The target is the probable U6 snRNA-associated Sm-like protein LSm5.

Target sequence (residues cited without a prefix): MSEVENSNTVDLQSQLLPLELIEKCIGSRIWIAMKNDKEFVGTLLGFDAYVNIFLKDVTEYEYTPEGLKTVKLDNILLNGNHVCLLVPGGEGPKVKA

Starting antibody Fv (heavy chain H: and light chain L:, each numbered sequentially): VH: QVQLQESGPGLVKPSETLSLTCTVSGFSITDYNWHWVRQAPGKGLEWLGVIRRNGSTYYNTPFTSRLTISVDTSKNQFSLKLSSVTAADTAVYYCAREAIMVIDHWGQGTLVTVSS VL: EIVLTQSPDFQSVTPKEKVTITCRASQSVVLNLHWYQQKPDQSPKLLIKHADLSESGIPSRFSGSGSGTDFTLTINSLEAEDAATYYCQQLRRLPVTFGQGTKLEIK

Computed backbone of the complex, before any changes:
Amino acid sequence: MSEVENSNTVDLQSQLLPLELIEKCIGSRIWIAMKNDKEFVGTLLGFDAYVNIFLKDVTEYEYTPEGLKTVKLDNILLNGNHVCLLVPGGEGPKVKA
Amino acid sequence: QVQLQESGPGLVKPSETLSLTCTVSGFSITDYNWHWVRQAPGKGLEWLGVIRRNGSTYYNTPFTSRLTISVDTSKNQFSLKLSSVTAADTAVYYCAREAIMVIDHWGQGTLVTVSS
Amino acid sequence: EIVLTQSPDFQSVTPKEKVTITCRASQSVVLNLHWYQQKPDQSPKLLIKHADLSESGIPSRFSGSGSGTDFTLTINSLEAEDAATYYCQQLRRLPVTFGQGTKLEIK
């Protein structure tokens, strides 16, 4: 087994998993966790190869010492450099979980 | 302000290669996907193809053997080459930008006439 | 390939009237359906993106609706400057396709 084949396989699987998941979610609700401790749930309208993500009907979640705050937004563009986690069909964090 | 400008010869002889360049200002060409669309006189819009941020291309089926789309990041330009042209390739050619699965900006268009 | 069929092909309208243009997709584009206005000798201009979101700077009289396969562009009070050809377009699946266009003229 060549080093090139193993490296390419790992890189391809890593790259394809987020894109494949995102593509399947177009038109559906998606839960996205960002590096800045904010989370978003919205209807996925589109994305690009760098995982920049456009959502509508958005709920933003922010963790605070007083608990989980929520904010409603019409739409938002999320920068792919700051995306940590994507949850297809996720409803977001539960306030009393 | 985003500006897209097509340039190239307005007259091309049959069987030759049509070559156009789109110059982009206001944004880096590496941040978006880029499309070519054409419109024959009095007709509707016909999509030709796309070059994506990662350099991959997709060409509309009638053009897969004749069309090449490429990018020159140092000049912030992308280009179209259409080989073996006929009178049926006479059209206004538009370059266009795609942002997050929507085409949001168009060039002014340039008429290319294929004639002897 | 997803075929987009617009209706009507042509409509002559009086100013101040409400105009409705439809676009039917041969298979679901979910919400990826966009509307463009093209005036004579001009390039297309994006009006409505993702079915119902207005592009910046577009007059509020333009609105869009629909999902899946059936979409509508509405001009609530037509103005003389709205005489143009209107196209729907999808980018849910490649190849990108456009509707055949709807030409609006002023009576």

All interfaces here are model-generated, and every effect on binding is predicted from them rather than measured.

Trial 1 makes L:L53I in CDR-L2. Predicted affinity is essentially unchanged, and the starting Fv remains the working design. L:Leu53 rests against Phe54 on a target strand, whereas the isoleucine only grazes Leu45, Phe54, Lys56 and Asn75. The two hydrophobic side chains are equal in size, and scattered light contact may make up for the lost packing.

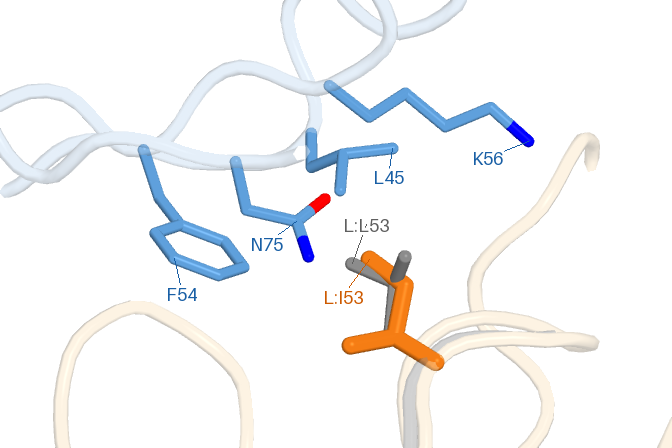
L:L53I beside target Leu45, Phe54, Lys56 and Asn75, with the old side chain in gray, the new one in orange and target residues in blue. Each close-up shows one of several predicted models, with close polar atoms joined by dashes; some don't hold up in repeat predictions, and the text doesn't count them.

Trial 2, L:R92E in CDR-L3, is expected to reduce affinity sharply. L:Arg92 forms a salt bridge with Glu23 on a target helix and lies against Ile26. The variant cannot be placed reliably, so its contacts are unknown, but reversing the charge probably turns attraction to Glu23 into repulsion. Arginine stays.

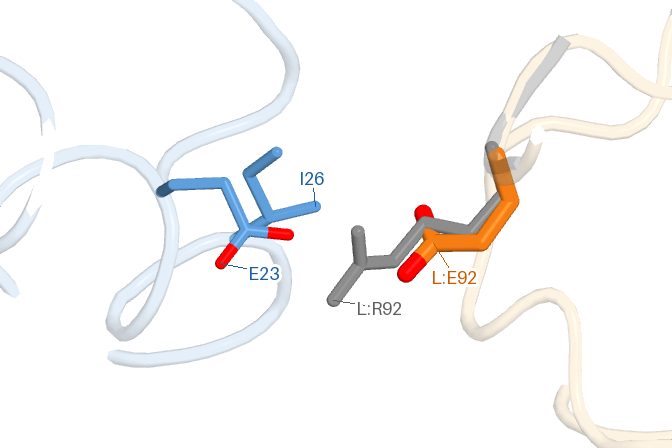
L:R92E overlaid on the earlier pose, with target Glu23 and Ile26.

Trial 3 introduces L:H50R in CDR-L2. Predicted affinity decreases steeply, and the mutation is dropped. The L:His50 ring sits against Leu45 and Phe54, while the arginine variant yields no dependable binding geometry. A long, charged side chain is plausibly a poor match for this hydrophobic strand surface.

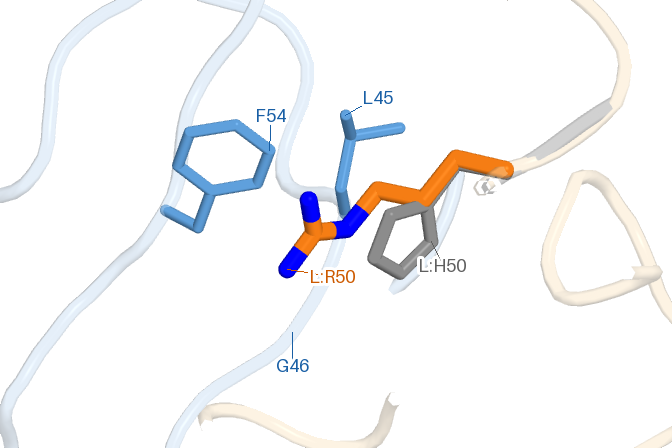
L:H50R overlaid on the earlier pose, with target Leu45, Gly46 and Phe54.

In trial 4, H:I100M in CDR-H3 performs about as well as the working design in silico. H:Ile100 nestles among Gly46, Phe47, Asp48, Asn52, Phe54 and Leu77. Methionine keeps these partners except Gly46, and in a shifted pose H:Met101 picks up Phe47. The site appears to accommodate another sizeable nonpolar residue, with loss and gain perhaps cancelling. Isoleucine is retained.

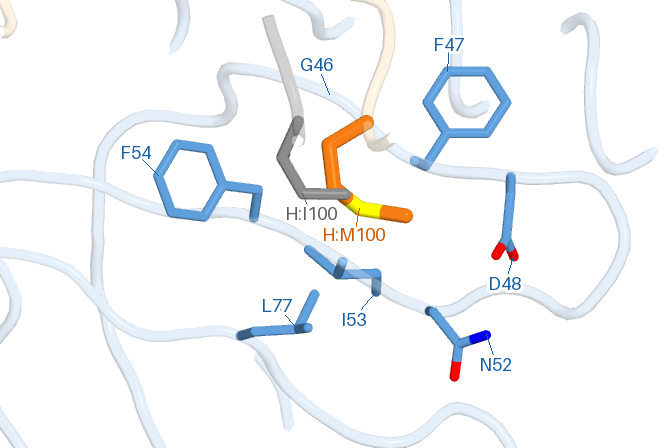
H:I100M among target Gly46, Phe47, Asp48, Asn52, Phe54 and Leu77.

Trial 5 tests H:R53S in CDR-H2. Predicted affinity increases, and the variant becomes the working design. H:Arg53 pairs with Asp48 and leans on Tyr50, whereas serine only brushes the loop residues Ala49 and Tyr50. The binder repositions, and H:Thr30 gains a backbone hydrogen bond to Tyr50. The smaller residue may let the heavy chain settle against this loop in a way that outweighs the lost salt bridge.

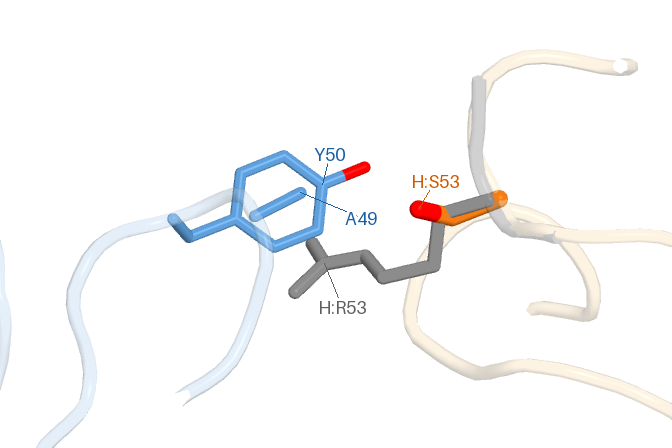
H:R53S near target Ala49 and Tyr50, with the old binder overlaid on the new pose.

Trial 6, L:L94Y in CDR-L3, underperforms in silico and is set aside. L:Leu94 has no consistent target contact, and tyrosine makes only a glancing one with Glu3. Meanwhile the pose moves and L:Arg92 loses its packing against Ile26. The larger ring seems to disturb a nearby interaction while offering little in return.

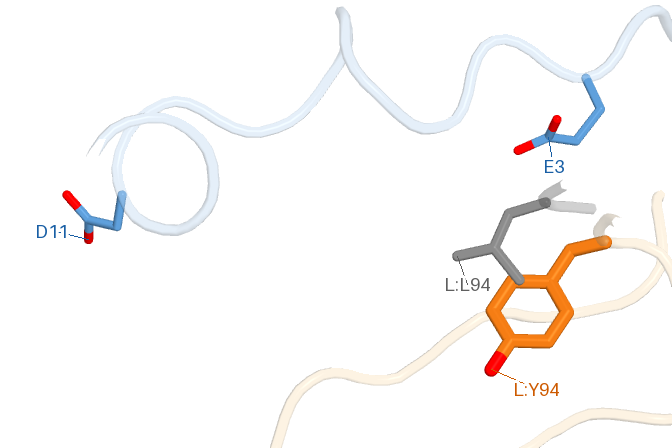
L:L94Y with target Glu3 and Asp11.

Trial 7 places H:T30L in CDR-H1. Predicted affinity holds steady, so threonine remains. The backbone hydrogen bond to Tyr50 is present with either residue, which suggests that it depends little on the side chain at this position.

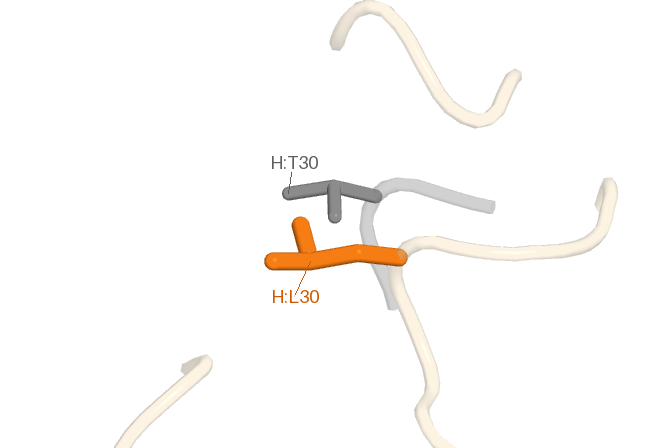
H:T30L, with no target residue near enough to be drawn.

Trial 8, H:R52H in CDR-H2, is expected to leave affinity about the same and is not carried forward. Although the pose shifts, neither arginine nor histidine engages the target persistently, so there is probably little to lose or gain in the exchange.

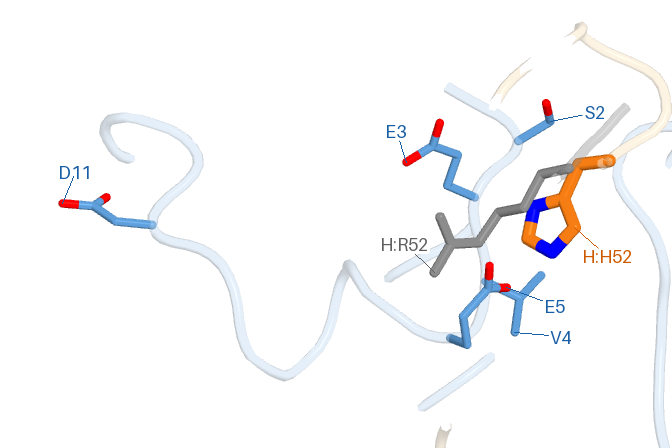
H:R52H with target Ser2, Glu3, Val4, Glu5 and Asp11.

In trial 9, H:Y58L in CDR-H2 roughly matches the working design in silico. H:Tyr58 merely skims Thr9, and leucine finds no lasting partner. That marginal contact near the target's N-terminus apparently contributes little. Tyrosine stays.

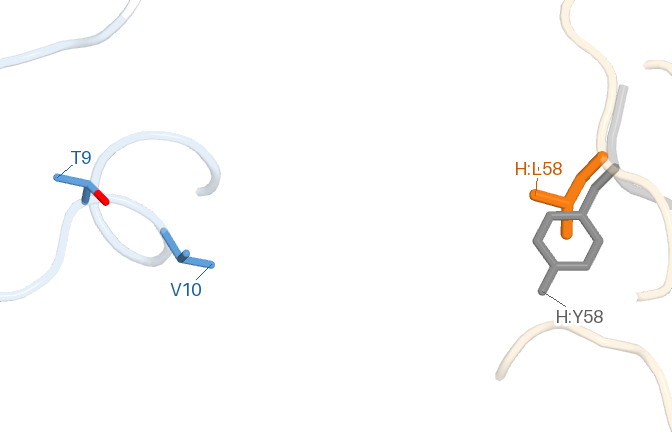
H:Y58L with target Thr9 and Val10.

Trial 10 makes H:M101V in CDR-H3. A large decrease in predicted affinity follows, and methionine is kept. H:Met101 lies against Ile26 and Gly46, but the valine variant has no trustworthy modelled placement. Since both residues are hydrophobic, shape is the likely issue: short, beta-branched valine may not reach the surface that flexible methionine covers.

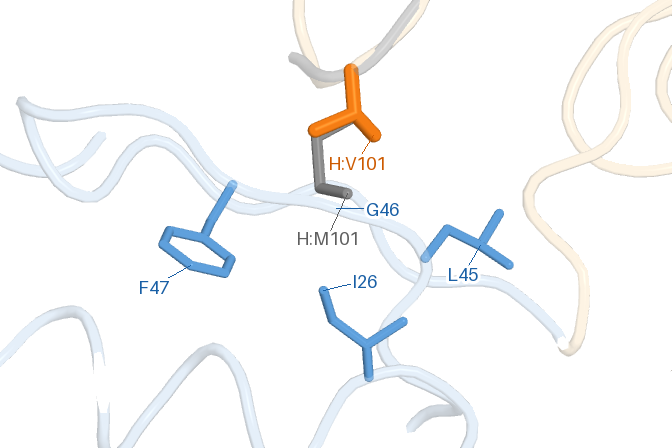
H:M101V overlaid on the earlier pose, with target Ile26, Leu45, Gly46 and Phe47.

Trial 11 applies L:L53I again, now alongside H:R53S. This time it is expected to enhance affinity, and it joins the working design. Leucine and isoleucine both press against Phe54, but the pose adjusts and framework residue L:Lys49 also comes to rest on that ring, presumably through its aliphatic stem. H:R53S is the only sequence difference from trial 1, so the benefit appears to depend on it, perhaps through the altered orientation of the binder.

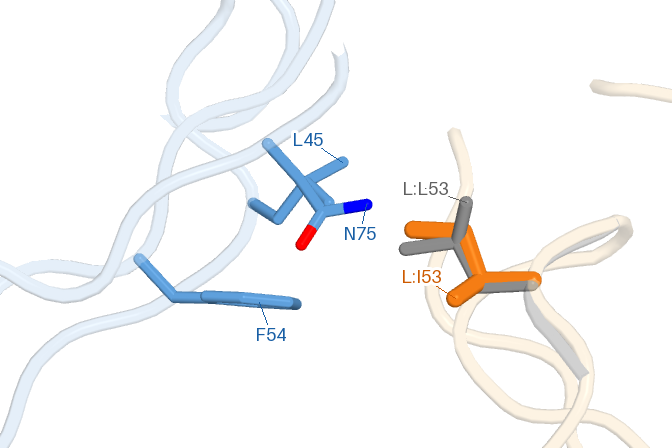
L:L53I with target Leu45, Phe54 and Asn75.

Trial 12, L:H50F in CDR-L2, outperforms the working design in silico and is adopted. Phenylalanine has the same partners as histidine, Leu45 and Phe54. The gain therefore probably comes from chemistry, as a fully nonpolar ring suits these hydrophobic side chains and has no nitrogens to strip of water. This reading also fits the poor showing of charged arginine in trial 3.

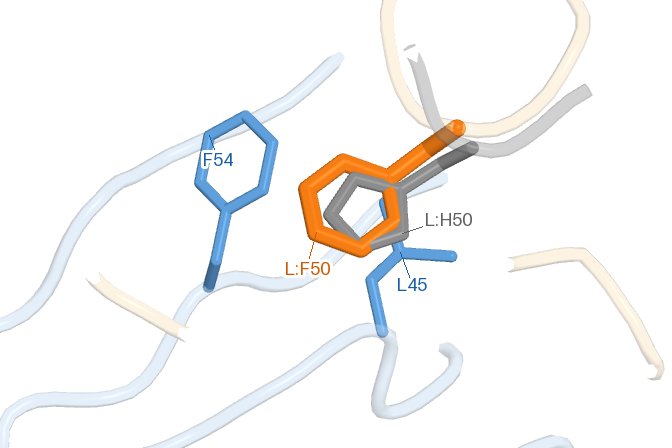
L:H50F with target Leu45 and Phe54.

Trial 13 introduces H:T30I in CDR-H1, with no appreciable change in predicted affinity. Isoleucine preserves the backbone hydrogen bond to Tyr50, as leucine does in trial 7. Extra hydrophobicity seems to add nothing here, and the working design keeps threonine.

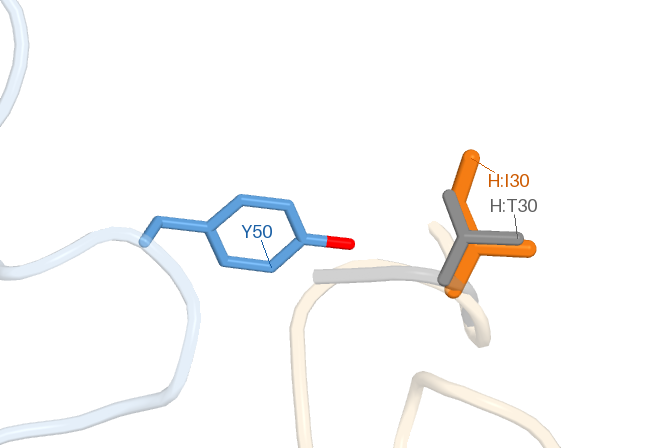
H:T30I with target Tyr50.

Trial 14, H:A99T in CDR-H3, is expected to reduce affinity and is discarded. Neither residue holds a stable contact with the target, but H:Met101 loses the packing against Phe47 that it has in the working design. The effect is likely indirect, with the bulkier, branched threonine perhaps altering how the loop presents the methionine.

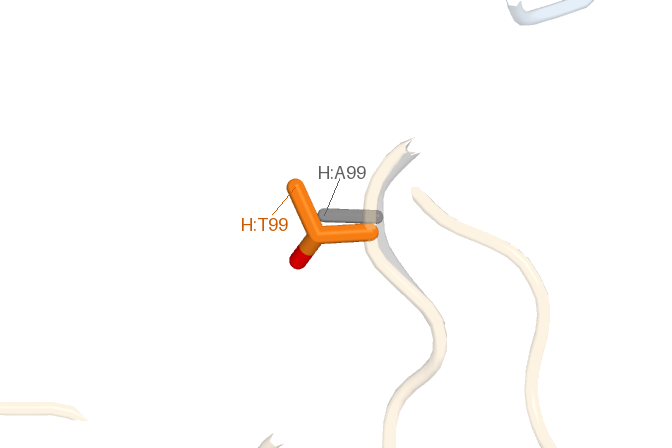
H:A99T, with no target residue within drawing distance.

Trial 15 tests H:D31I in CDR-H1. Predicted affinity decreases, so aspartate stays. Both side chains make only faint contact with Tyr50, and the contacts do not explain the loss.

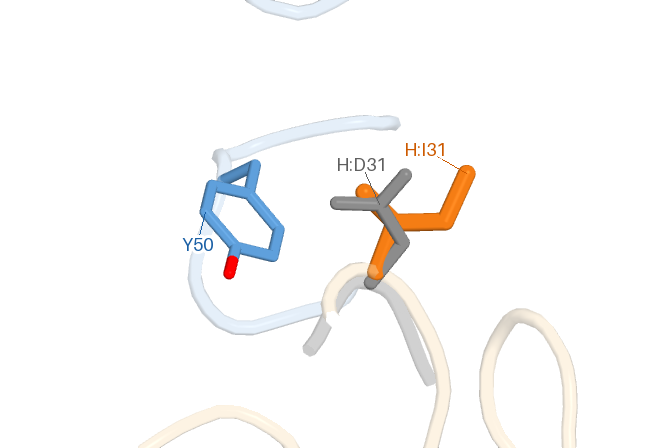
H:D31I with target Tyr50.

The best design in the series combines H:R53S, L:L53I and L:H50F. It outperforms the starting Fv by a wide margin in silico, and its interface is predicted with moderate confidence.

Final design: VH: QVQLQESGPGLVKPSETLSLTCTVSGFSITDYNWHWVRQAPGKGLEWLGVIRSNGSTYYNTPFTSRLTISVDTSKNQFSLKLSSVTAADTAVYYCAREAIMVIDHWGQGTLVTVSS VL: EIVLTQSPDFQSVTPKEKVTITCRASQSVVLNLHWYQQKPDQSPKLLIKFADISESGIPSRFSGSGSGTDFTLTINSLEAEDAATYYCQQLRRLPVTFGQGTKLEIK

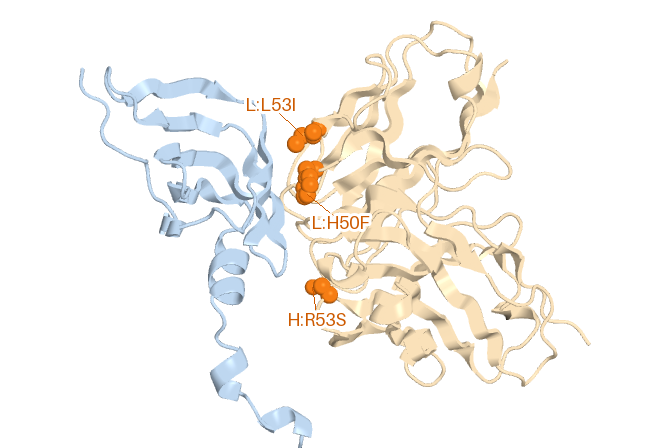
The whole final complex, with the target in pale blue, the binder in pale orange and side chains that differ from the start as orange spheres.

Against LSm5, the predictions favor hydrophobic coverage of the strand surface around Leu45, Phe47 and Phe54. CDR-H3 supplies a sizeable nonpolar residue at H:100, where isoleucine and methionine are comparable, and a long, flexible methionine at H:101 that reaches Ile26, Gly46 and Phe47. From the light chain, aromatic L:Phe50 covers Leu45 and Phe54, while branched L:Ile53 meets Phe54 and Asn75. L:Leu31 and L:Lys49 add packing, though neither is varied here.

Around this patch, the models place salt bridges from L:Arg92 and L:Arg93 to Glu23 and from L:Asp52 to Lys56. Only L:Arg92 is tested, and it is strongly preferred over glutamate. At the Tyr50 loop, the predictions favor a small serine at H:53, together with a backbone hydrogen bond from H:30 that threonine, leucine and isoleucine all support.

The predictions argue most strongly against a negative charge at L:92, arginine at L:50 and shortening H:101 to valine. They also disfavor tyrosine at L:94, threonine at H:99 and isoleucine at H:31, so a position with little direct target contact is not necessarily free to change.